Student: The target is bacterial shikimate kinase: MSSYLITGDSGSGKTSVIWELEKRGYTAYNTDDLPVTRLENELGQPVDWPPPPVDWSKYGWNWQEKDLREILDSDETVFVGALASNQDRFFSWFTKIFVLLVDTETLRHRILSRTDHDFGKDPQELQNILERHAQLQEELLAAPGAMAIDAQRSLDSVVRDIISAIELG

The starting minibinder is: SEEALAASSRYSARKLHEYQRAKALDPNLSADKERRLEQAVKSSVKLQIRLLRKRGYNAKADSVEAGRNAFLDGGDMDALMRALA

The two are predicted to dock like this:
């Protein structure tokens, strides 16, 4: 069966899209909510979060290969929402990769206004995220077969485009 | 692997405990945070049921599924906690 990655920067709407897909009856996981993703040091050992800003040259928010395989080994279509540090190692495991795009202004607003968690609210962390945002989006779109999704539209429109793309191939 | 099953069970129980604590003790619990905590329980239990069925533990999978349904339909956190034990 087919598996799909929904990726994008923090604040792009990955969680909302995953939850809406689940509400519509699809099997969908935000891997940030599962043990499949953990913070690791340079030696691949699990560690606690350092104080922000995180030095991503020394840490990775990494998918664990065996756990990801368990999630994707399914008789049904599976959606995965994530921005994992090592996700490029696994792009070939997905039938299609959707990249949620937002402009930097929208990203800043969404990070600062959300109430479900605080990642990105530290002033230096926020600046780091905003400075790399455009480059990150270009890197994600370079993934083989990646499809851009304008995530500044309504949740219904975003999810409908994703569903239409998997139905049309 | 049995290690993946054990990790999944501990994670599901931890997420349910986080939800229970927030509902009982956090006077500032926002609807969005409550929803995120509830979705973390739902997602982790869904994965656990899949892992149990892949290993052929269907009686346990049925039990966890019943506990999940009692939780989602009627808020019965104790039923789900017992099923996860």
């Amino acid at each position: 069966m087919s598996s799909y990655l929904i990726t994008g920067d923090s604040g792009s709407g990955k969680t909302s899209v995953i939850w809406e897909l689940e509400k519509r009856g699809y099997t969908a996981y935000n891997t940030d909510d599962l043990p499949v993703t953990r913070l690791e040091n340079e030696l691949g050992q699990p560690v606690d979060w350092p104080p922000p800003p995180v030095d991503w040259s020394k840490y990775g928010w990494n998918w664990q290969e065996k756990d990801l395989r368990e999630i994707l080994d399914s008789d049904e279509t599976v959606f995965v929402g994530a921005l994992a540090s090592n996700q490029d190692r696994f792009f070939s495991w997905f039938t299609k990769i959707f990249v949620l795009l937002v402009d930097t202004e929208t990203l800043r607003h969404r990070i600062l206004s959300r109430t479900d968690h605080d990642f990105g609210k530290d002033p230096q962390e926020l600046q780091n995220i905003l400075e790399r945002h455009a480059q990150l989006q270009e890197e994600l779109l370079a993934a083989p077969g990646a499809m851009a999704i304008d995530a500044q539209r309504s949740l219904d429109s975003v999810v409908r485009d994703i569903i239409s793309a998997i139905e049309l191939g | 692997s049995e290690e993946a099953l054990a990790a999944s069970s501990r994670y599901s129980a931890r997420k349910l405990h986080e939800y229970q604590r927030a509902k009982a003790l956090d006077p500032n619990l926002s609807a969005d945070k409550e929803r995120r905590l509830e979705q973390a329980v739902k997602s982790s239990v869904k994965l656990q049921i899949r892992l149990l069925r892949k290993r052929g533990y269907n009686a346990k999978a049925d039990s966890v599924e019943a506990g999940r349904n009692a939780f989602l339909d009627g808020g019965d956190m104790d039923a789900l906690m017992r099923a996860l034990a």

Where do they meet?

Tutor: Mainly along binder helix 2, with help from helix 1. The target offers nonpolar W19, Y29, L34, P35 and I71 amid acidic E22, D33, E70, D73 and D116. All structures and binding outcomes here are computed predictions, not measurements. Each trial alters the parent, the best design so far.

Student: Binder L47 rests against target Y29, L34 and I71, while R50 hydrogen-bonds to target Y29 and the backbone of E70, I71 and D73. Does L47D/R50N reduce the predicted hold?

Tutor: Yes, and no reliable placement emerges. Aspartate probably suits the nonpolar patch poorly, and asparagine lacks arginine's reach.

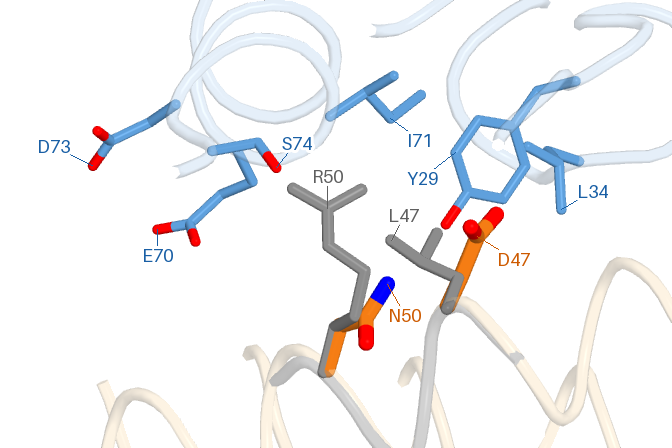
L47D/R50N overlaid on the parent's pose near target Y29, L34, E70 and I71, with old side chains gray, new ones orange and target residues blue. These views use one predicted model apiece and draw its polar contacts as dashes; the description keeps to bonds found in a majority of the models.

Student: Binder S1 grazes target E70, S30 grazes target T115, and K54 salt-bridges target E70 and D73. Does S1Y/S30G/K54H improve predicted affinity?

Tutor: No, it drops, and the binding geometry is uncertain. Shorter, mostly neutral histidine may forfeit those salt bridges, though the other swaps could contribute.

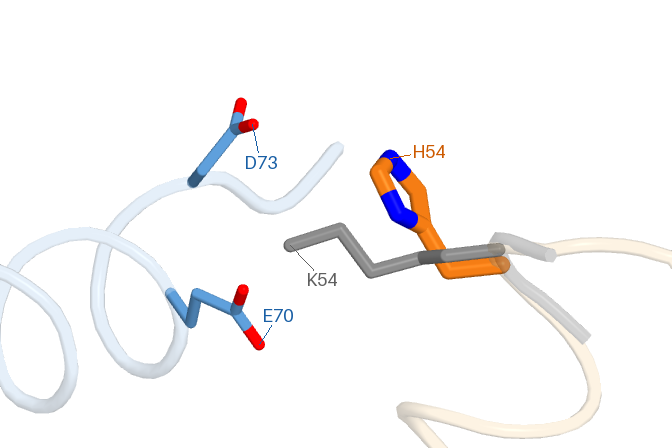
K54H with target E70 and D73.

Student: Binder L51 only brushes target E70. Does L51M lose or gain predicted affinity?

Tutor: It gains, becoming the parent. Methionine lies against target E70, its longer, flexible chain probably reaching the glutamate's nonpolar stem.

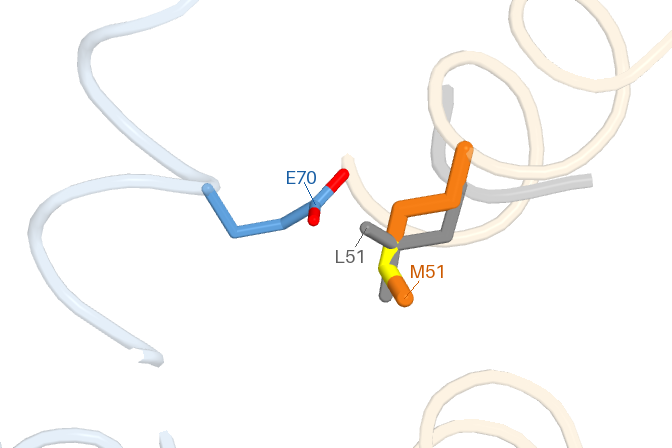
L51M with target E70.

Student: Binder Y11 covers target D33, L34 and P35, hydrogen-bonding to the backbone there. Q39 leans on target W19, and S43 skims target E22, Y29 and L34. Characterise the predicted outcome of Y11F/Q39R/S43A.

Tutor: Impaired binding. Phenylalanine keeps target L34 and P35 but lacks the hydrogen-bonding hydroxyl. R39 stays on target W19, while binder R35 leaves it, and A43 makes only glancing contact. No single swap can be blamed.

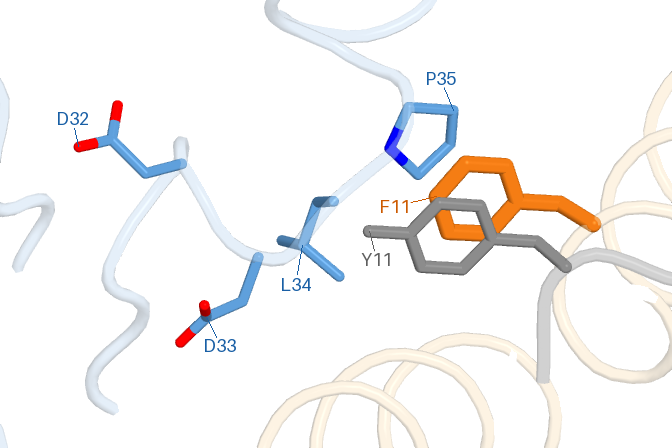
Y11F with target D33, L34 and P35.

Student: Binder K42 lies against target E22, and L47 occupies the nonpolar patch. Does K42R/L47F make a weaker predicted binder?

Tutor: Yes, weaker. R42 hardly meets target E22. F47 adds contact with target E70, but binder R36 and A40 lose contacts, so the bulkier ring may shift the helix.

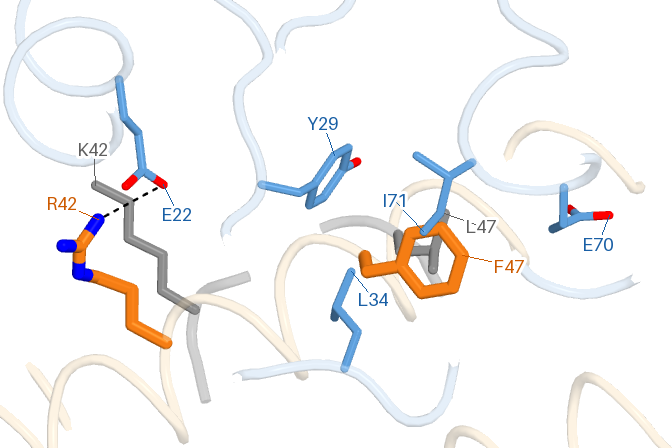
K42R/L47F with target E22, Y29, L34, E70 and I71.

Student: Binder Y11 covers the target's D33–P35 loop, and R35 touches target W19. Does Y11E/R35L give better predicted affinity than the parent?

Tutor: No, poorer. L35 still meets target W19, but E11 retains only target P35, and binder L47 loses target L34. Glutamate probably replaces a ring badly, especially near acidic target D33.

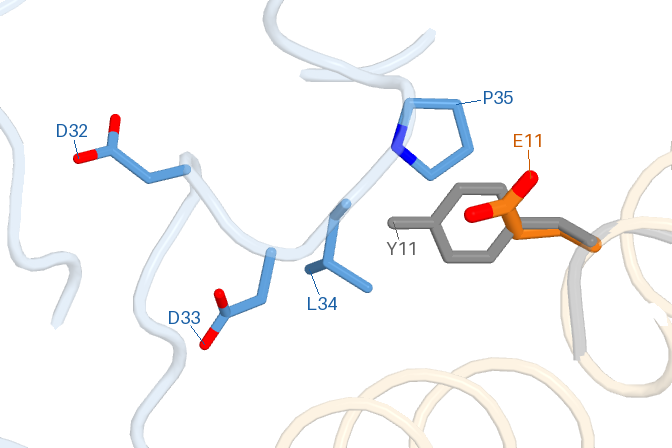
Y11E with target D33, L34 and P35.

Student: Binder A4 has no lasting contact, Y11 sits on that loop, and A40 touches target D33. Does A4S/Y11F/A40P reduce the predicted hold?

Tutor: No, it becomes firmer, and all three swaps carry forward. S4 grazes target K66 and D67, F11 covers the loop, and P40 stays on target D33. Binder K46 gains contacts with target A28 and Y29, though R36 loses its salt bridge to target D116. The hydroxyl at 11 seems dispensable, but the credit is unresolved.

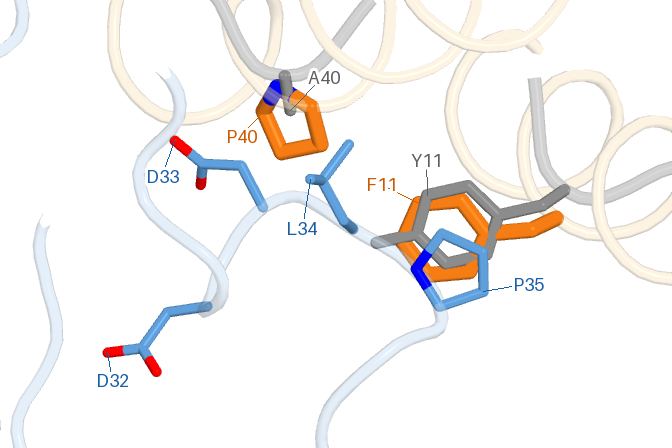
Y11F and A40P with target D33, L34 and P35.

Student: Binder R35 touches target W19, P40 touches target D33, and R50 bonds to target Y29 and the E70–I71 backbone. Does R35N/P40N/R50K improve predicted affinity?

Tutor: No, it drops. N40 keeps its contact, but N35 leaves target W19. K50 bonds to the target backbone yet misses Y29, perhaps because lysine cannot bridge as widely as arginine. Either loss could matter.

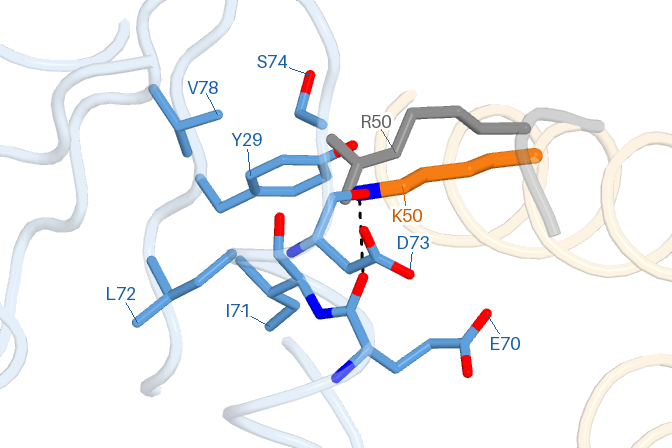
R50K with target Y29, E70, I71 and D73.

Student: Binder Q39 contacts target W19 and D33 and hydrogen-bonds to target E22. Does Q39R lose or gain predicted affinity?

Tutor: Neither, so the parent stays. Arginine trades target W19 and E22 for T15 and salt bridges with D33 and D116. The gains and losses apparently cancel.

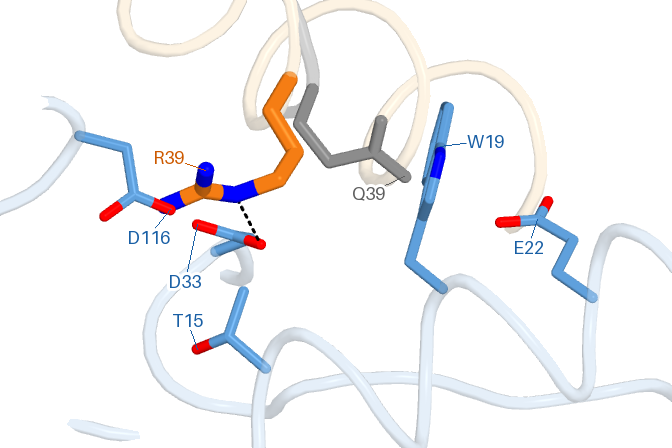
Q39R with target T15, W19, E22, D33 and D116.

Student: Binder D32 hydrogen-bonds to target T115 and nestles against it and D116. Characterise the predicted outcome of D32N.

Tutor: Essentially unchanged binding, so D32 stays. Similarly shaped asparagine keeps the same contacts, suggesting the charge matters little.

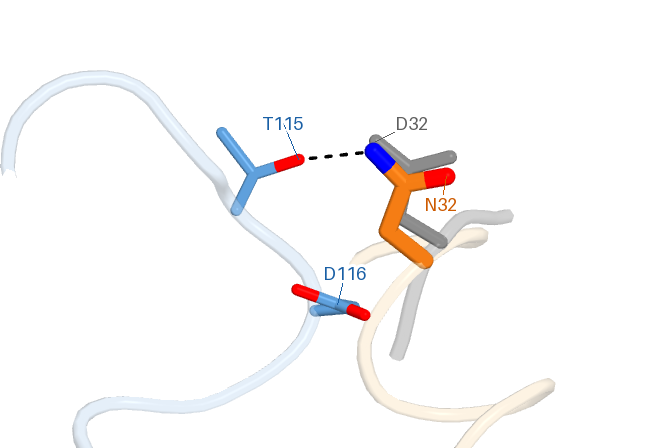
D32N with target T115 and D116.

Student: Neither binder A7 nor K42 steadily touches the target in this parent. Does A7E/K42R make a weaker predicted binder?

Tutor: Stronger, in fact, and both swaps join the parent. E7 salt-bridges target K66, despite the like-charged target D67 nearby. R42 makes no steady contact, so the bridge is the likelier cause, though it is not tested alone.

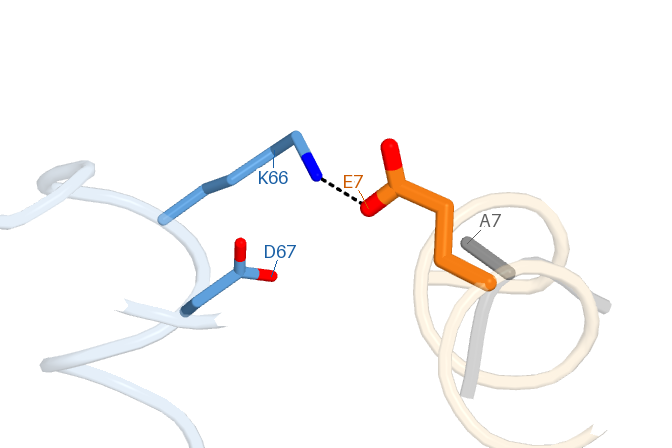
A7E with target K66 and D67.

Student: Binder E7 pairs with target K66, Q39 meets target W19, E22 and D33, and L47 fills the nonpolar patch. Does E7M/Q39I/L47R give better predicted affinity than the parent?

Tutor: No, far poorer, with no dependable arrangement of the complex. Pushing a charge into that patch is plausibly costly, and the new residues at 7 and 39 cannot make the old polar bonds.

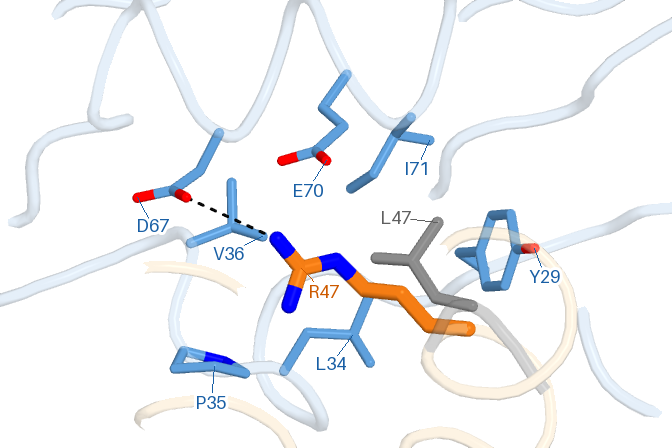
L47R with target Y29, L34 and I71.

Student: Binder Q39 still meets target W19, E22 and D33. On this parent, does Q39R reduce the predicted hold?

Tutor: No, it is about the same, and glutamine stays. Arginine contacts target T15 and D33 and salt-bridges D116, but both it and binder R35 leave target W19. Again this looks like an even trade.

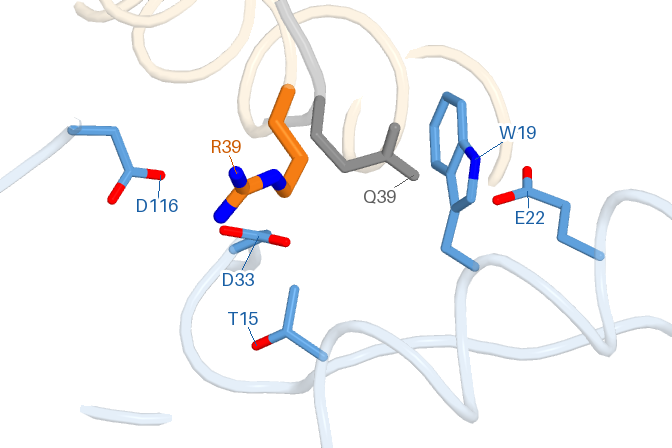
Q39R with target T15, W19, D33 and D116.

Student: Binder F11 covers target D33, L34 and P35. Does F11R improve predicted affinity?

Tutor: No, it drops sharply, leaving no trustworthy docking. This lone swap suggests that the loop needs a ring's broad nonpolar face more than a charge to complement target D33.

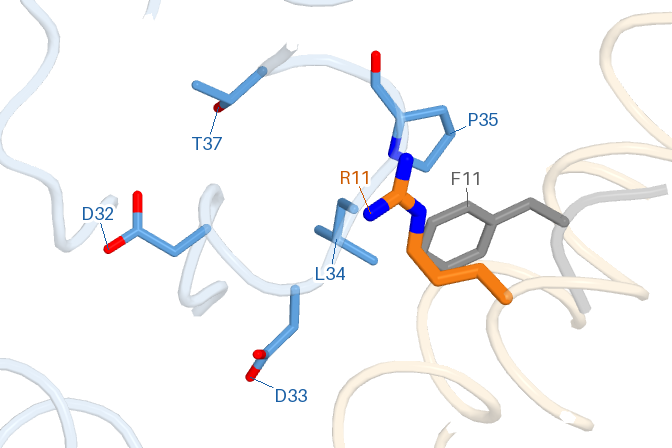
F11R with target D33, L34 and P35.

Student: Binder S8 skims target P35, while L25 and A85 make no steady contact. Does S8N/L25A/A85Q lose or gain predicted affinity?

Tutor: It gains, and all three swaps are kept. The larger N8 settles against target P35, and binder S4 now meets target E70. Those closer fits may help; contacts reveal no role for A25 or Q85.

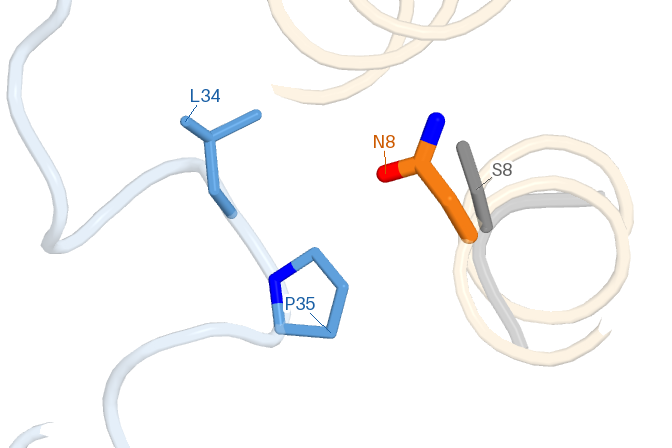
S8N with target L34 and P35.

Student: Which design is best overall?

Tutor: That one, A4S/A7E/S8N/Y11F/L25A/A40P/K42R/L51M/A85Q. It is predicted to bind far better than the start, with a confidently modelled interface: SEESLAENSRFSARKLHEYQRAKAADPNLSADKERRLEQPVRSSVKLQIRMLRKRGYNAKADSVEAGRNAFLDGGDMDALMRALQ

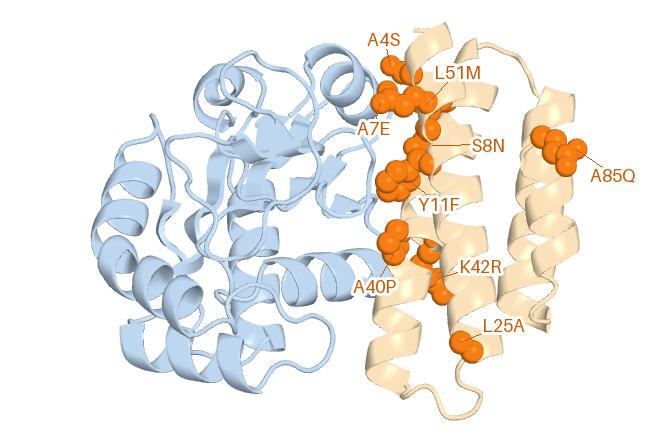
The final complex, with the target pale blue, the binder pale orange and side chains differing from the start as orange spheres.

Student: What does this target want from a binder?

Tutor: The predictions favor an aromatic ring at binder 11 over target D33–P35, leucine at 47 against target Y29, L34 and I71, and methionine at 51 on target E70. Around these, they favor keeping binder R50 for its hydrogen bonds and K46, K54 and R55 opposite target E22, D73 and E70. Binder E7 facing target K66 and N8 on target P35 look useful, though both arrive with other swaps. Binder 32 accepts aspartate or asparagine, and 39 glutamine or arginine. Avoid charge at binder 11 and, on evidence from combined swaps only, charge or extra bulk at 47 and shorter side chains at 50 and 54.